Scientist: The target is chorismate mutase, or possibly one domain of it: MAIPAMSNTSLKMRALRGATTASANTAAAMTEAVDELLDALISNNGLQGDQVLSATFSVTADLDAMFPASLARRRPGWDGVALLDCQQMRVQGDLPRCIRVLVQAQMPAEQTLHHPYLRDTQRLRPDRSSHN

The starting minibinder is: SSARARELLRRARVLLAEAKRRAPGGSPGFRASVRELDRSISALEGADDPSVDKARTIVEILELMAEQ

The predicted pose of the binder on its target:
């Protein structure tokens, strides 16, 4: 098996965005939503935990059952990731029960990034960010 | 197996009892979680062949709640 050439794998710190909604303000509903979001981020971008520098979550005020960072920390390879949970600012017209994440990870400079906007958050995606 | 699922449900009941003691001082989401998990445990206890995977998930959620 040949080792791949490194000519197109110059690594850069890249940022991924994602969002989802929880079906209810409960630990079980938030667990399901966060796990689904992180699964999508990881699988769509081919992420390994040692590529991830940090992940910052925000939750709307109607979610207080569980810390998203606690769910992220238990994922394989994520025990060294810097994690922060934030309160989403209250702005008129905010989407209820919304969980957002910003991930900083070392990734190939020319890799196409996939920013999953799941469940009720699809209307938050920019028009030009059409790929999933 | 049914025996494994029932053992997980027994542990879930121990953890749930602990969570119920904390619920009066807990957030709205914590209290709602306790009620929802109580219902989920009851449904599995009444099933002829309770799911090991569902019971394991319930225990994991309850363990996370206990660590908070």

Where does it sit?

Colleague: On a patch of helices and loops, with target Asn25 through Thr31 on one side and Asp64 through Arg74 on the other. The binder meets it with helices 2 and 3 and adjoining loops. Structures and outcomes here are all computed, so a prediction decides each label, not an assay.

Scientist: How would I61F change the binder's engagement with the target?

Colleague: It greatly weakens predicted engagement compared with the parent, meaning the best design so far. Ile61, on helix 3, rests against target Ala27 and Ala28. Phenylalanine trades the Ala27 contact for Thr31, and its ring is probably too bulky here.

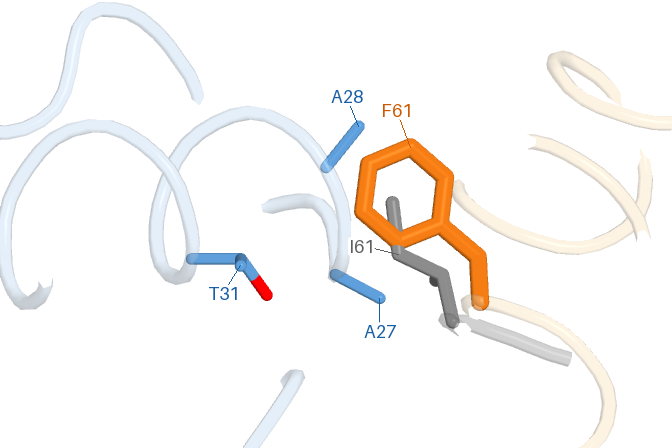
I61F beside target Ala27, Ala28 and Thr31, with the old side chain gray, the new one orange and target residues blue. Here and below, any dashes link polar atoms that lie close in one sampled model; the discussion ignores those that don't recur across predictions.

Scientist: Is F30P good or bad news for binding?

Colleague: Bad news: predicted binding suffers. Phe30, on helix 2, only grazes target Ala65, and proline grazes Asp64 too. Binder Gln68 gains a hydrogen bond to target Ser70, but binder Ser27 loses its hold on Asp64. Proline may distort the neighbouring loop.

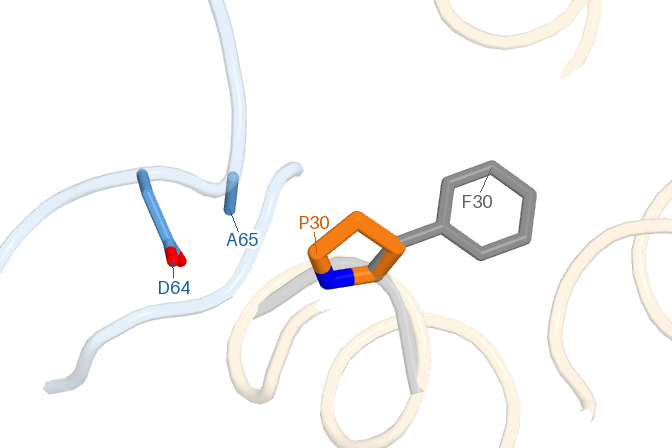
F30P near target Asp64 and Ala65.

Scientist: Label M65Y as gain, loss or neutral.

Colleague: Neutral, as modelled. Tyrosine keeps this helix 3 position against target Ala27, reaches Met66 and hydrogen-bonds to the Ala65 backbone. The added contacts bring no clear benefit.

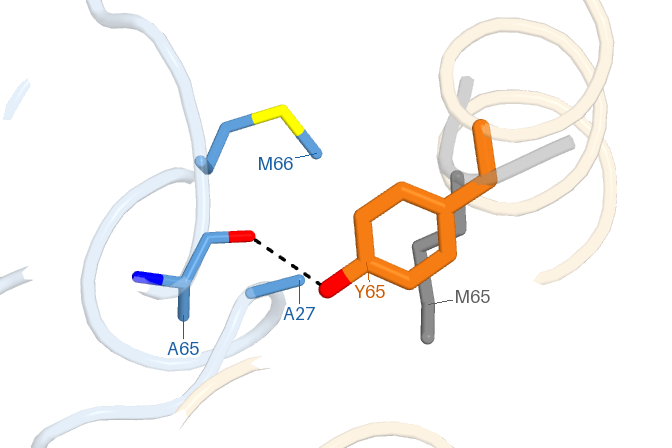
M65Y with target Ala27, Ala65 and Met66.

Scientist: Characterise the binding outcome of G29R.

Colleague: Predicted binding is severely impaired. Gly29, on helix 2, hydrogen-bonds through its backbone to target Asp64. With arginine, the binder cannot be placed reliably. Such a close approach may leave no room for a side chain.

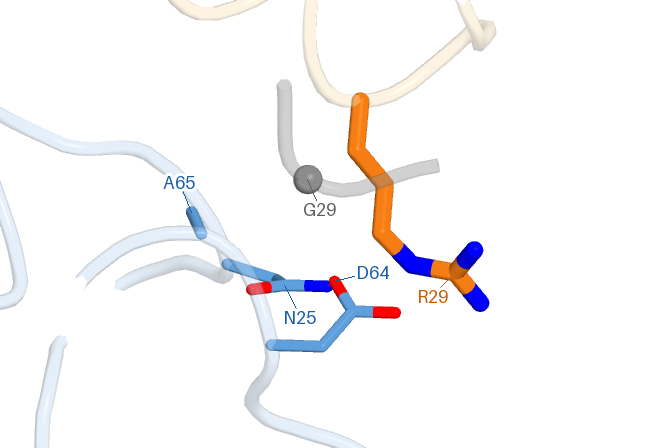
G29R with target Asn25, Asp64 and Ala65.

Scientist: How would A32L change engagement?

Colleague: It leaves computed engagement about the same. Ala32, on helix 2, brushes target Asn25 and Thr26. Leucine leans more fully on Thr26, apparently to little effect.

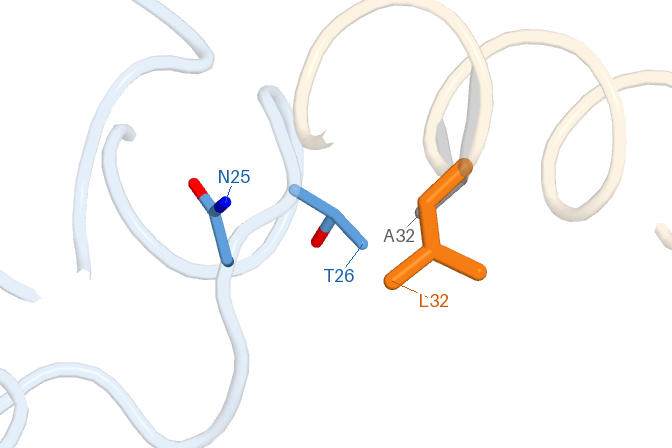
A32L beside target Asn25 and Thr26.

Scientist: What's the news for binding with I61V?

Colleague: Neutral, in the prediction. Valine retains target Ala27 and Ala28 and adds Thr31. Like isoleucine, it is hydrophobic and branches near the backbone, which probably lets it substitute.

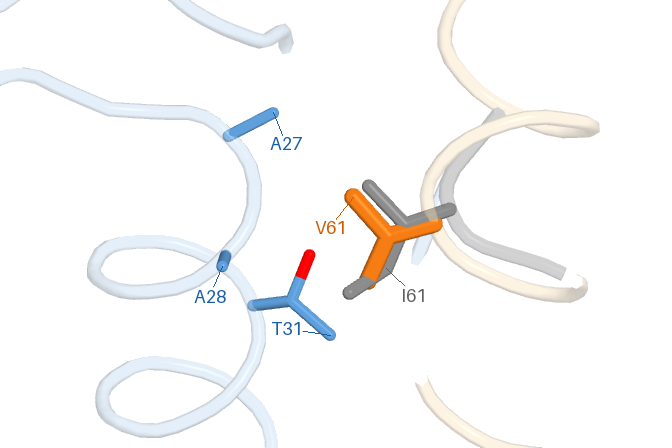
I61V with target Ala27, Ala28 and Thr31.

Scientist: Is L64I a gain, a loss or neutral?

Colleague: A predicted gain, and it becomes the parent. Leu64, on helix 3, lies against target Met66 and Arg74, and isoleucine adds Leu71. Binder Glu63 and Glu67 also form salt bridges with Arg74. The different branching may seat the helix better.

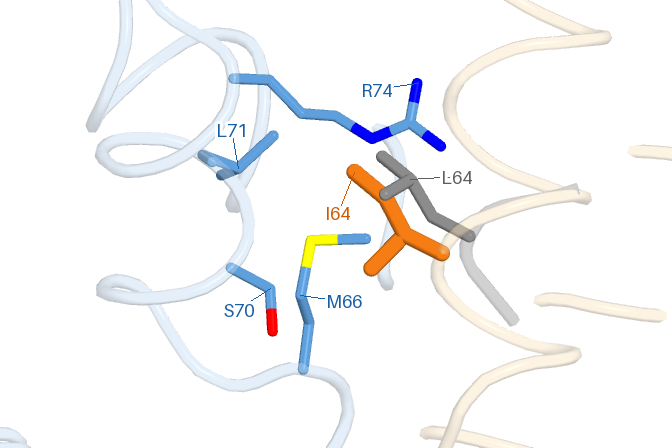
L64I among target Met66, Ser70, Leu71 and Arg74.

Scientist: Characterise I61V on this new parent.

Colleague: Predicted binding is essentially unchanged. Ile61 now touches target Ala27, Ala28 and Thr31, as does valine. Binder Ser33 picks up target Thr26 without clear benefit, so isoleucine stays.

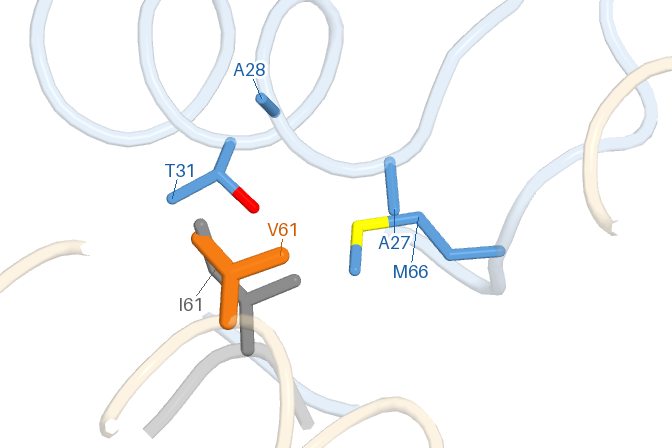
I61V with target Ala27, Ala28, Thr31 and Met66.

Scientist: What would G29E do to engagement?

Colleague: It sharply weakens predicted engagement. The parent's backbone bond to target Asp64 gives way to an uncertain placement of the binder. Crowding is again plausible, perhaps compounded by repulsion between the two acids.

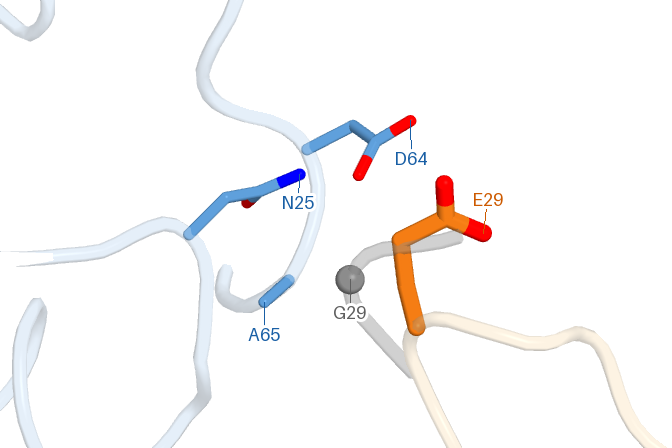
G29E near target Asn25, Asp64 and Ala65.

Scientist: Is S27N good or bad news?

Colleague: Neither: modelled binding holds. Ser27, in a binder loop, hydrogen-bonds to both the backbone and side chain of target Asp64. Asparagine keeps the packing and the backbone bond, suggesting that the side-chain bond is dispensable.

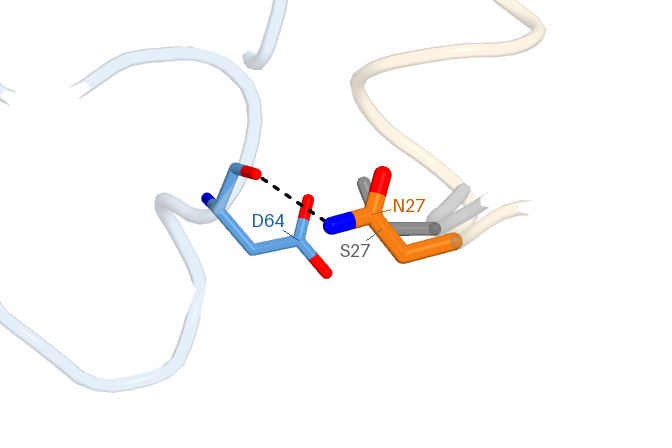
S27N beside target Asp64.

Scientist: Which label does A43R get?

Colleague: Neutral for predicted binding. Neither residue at this helix 2 position keeps contact with the target. Binder Ser33 gains target Thr26, again with little consequence.

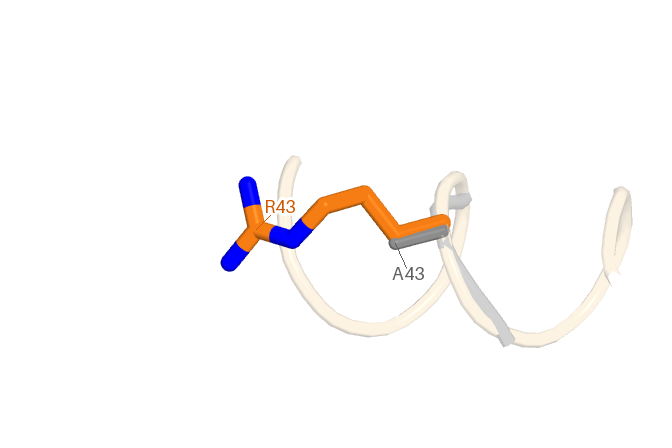
A43R, with no target residue close enough to draw.

Scientist: Characterise the outcome of I61S.

Colleague: Heavily impaired binding is predicted. Isoleucine sits against target Ala27, Ala28 and Thr31, whereas serine hardly reaches them. A small polar group probably covers their methyl groups poorly.

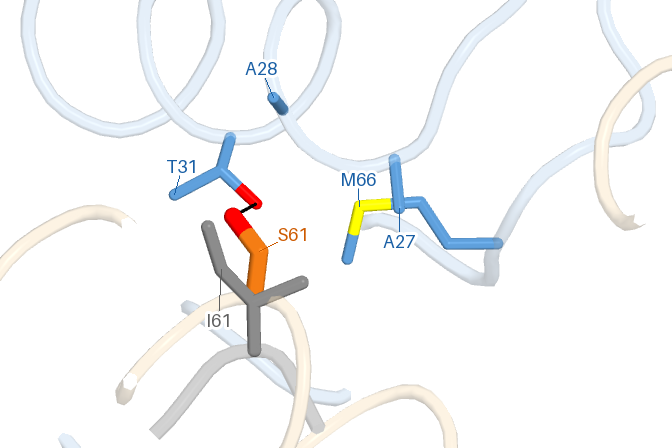
I61S with target Ala27, Ala28, Thr31 and Met66.

Scientist: How would E60Q change engagement?

Colleague: Expected engagement stays about level. Glu60, on helix 3, skims target Arg74, and glutamine skims Leu71 as well. Removing the charge produces no firm contact.

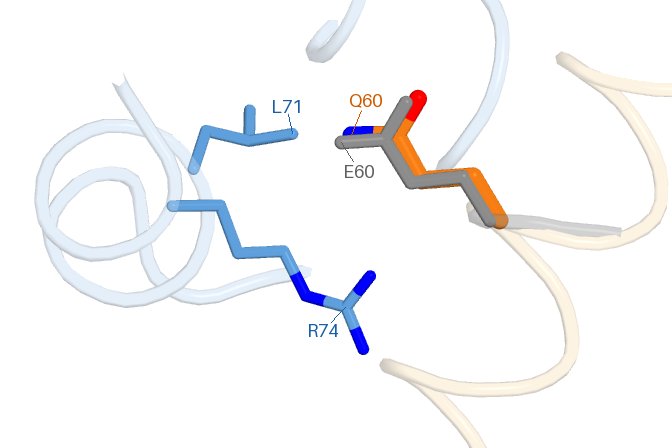
E60Q near target Leu71 and Arg74.

Scientist: And E60M, good or bad news?

Colleague: Good news: predicted binding rises, and the mutation joins L64I in the parent. Methionine settles against target Leu71 and Arg74, although binder Ser27 loses its bond to the target Asp64 side chain. Since glutamine made little difference, the benefit probably comes from hydrophobic packing more than from charge removal.

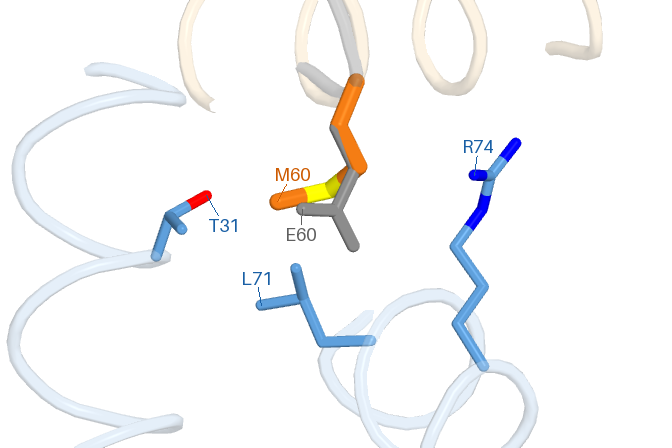
E60M with target Thr31, Leu71 and Arg74.

Scientist: Gain, loss or neutral for S33V?

Colleague: A large predicted loss. Ser33, on helix 2, nestles against target Thr26 and Ala27 and hydrogen-bonds to the Ala27 backbone. The variant has no dependable bound arrangement. Valine lacks the hydroxyl and is bulkier, and either could be responsible.

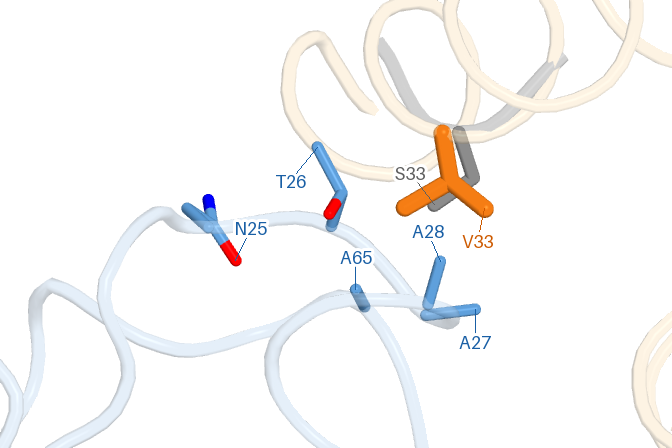
S33V laid onto the parent's pose, with target Asn25, Thr26, Ala27, Ala28 and Ala65.

Scientist: Characterise I61S now that the parent carries Met60.

Colleague: Modelled binding is again severely impaired. Contact with target Ala27, Ala28 and Thr31 mostly fades. Binder Ser27 regains its bond to target Asp64, and binder Gln68 meets target Met66, but these do not compensate.

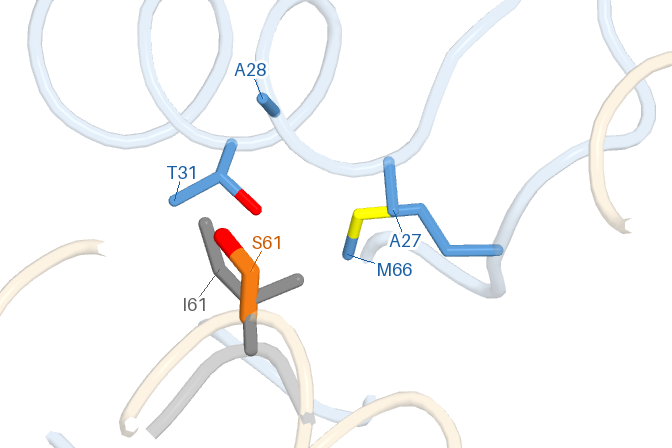
I61S beside target Ala27, Ala28, Thr31 and Met66.

Scientist: How would G29N affect engagement?

Colleague: It greatly weakens computed engagement. Asparagine hydrogen-bonds to target Asp64, but glycine's backbone bond goes, as does binder Ser27's bond to the Asp64 backbone. Binder Glu36 gains contact with target Ala28. With positive, negative and neutral replacements all faring poorly, glycine's size or backbone freedom seems to be what matters.

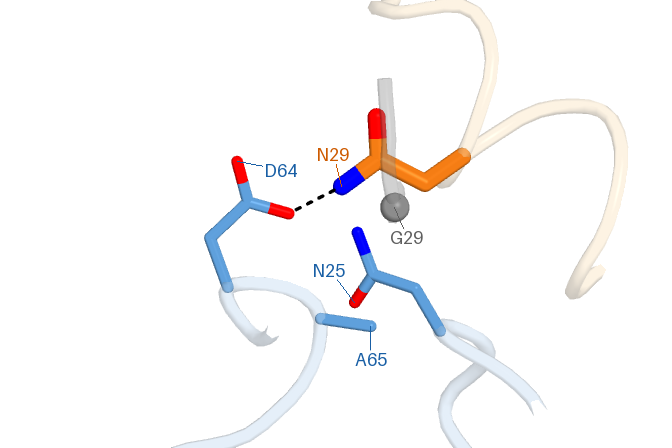
G29N with target Asn25, Asp64 and Ala65.

Scientist: What's the news with R35P?

Colleague: Good: predicted binding rises, and this step is carried forward. Neither residue at this helix 2 position steadily touches the target. Binder Ser27 recovers its side-chain bond to target Asp64, binder Gln68 bonds to the target Ala65 backbone, and binder Ser33 loses packing against target Ala27. Proline often bends helices and might reposition this one, but the contacts don't settle the cause.

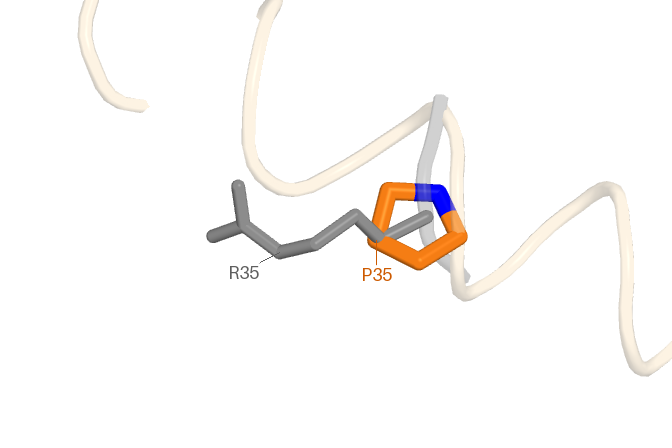
R35P, with no target residue near enough to draw.

Scientist: Which design is best overall?

Colleague: R35P/E60M/L64I, which has a confidently modelled interface and is predicted to bind far better than the start: SSARARELLRRARVLLAEAKRRAPGGSPGFRASVPELDRSISALEGADDPSVDKARTIVMILEIMAEQ

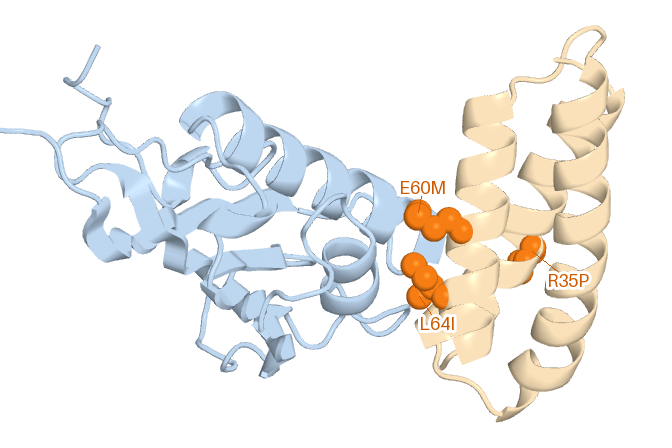
The final complex, with the target pale blue, the binder pale orange and the R35P/E60M/L64I side chains as orange spheres.

Scientist: So what does this target want from a binder?

Colleague: The predictions favor close polar contacts around helix 2: glycine at binder position 29 and serine or asparagine at 27 facing target Asp64, and serine at 33 facing the target Ala27 backbone. They also favor proline at 35, apparently indirectly.

On helix 3 they favor hydrophobic side chains of suitable shape: isoleucine or valine at 61 against target Ala27, Ala28 and Thr31, and methionine at 60 and isoleucine at 64 against target Leu71 and Arg74. Binder Glu63 and Glu67 pair with that arginine, binder Glu36 bonds to target Thr26, and binder Gln68 bonds to the backbone of target Ala65 and Phe67, though no step tests those binder positions.

They disfavor replacing binder Gly29, putting proline at 30 or valine at 33, and giving position 61 either a bulky ring or a small polar side chain.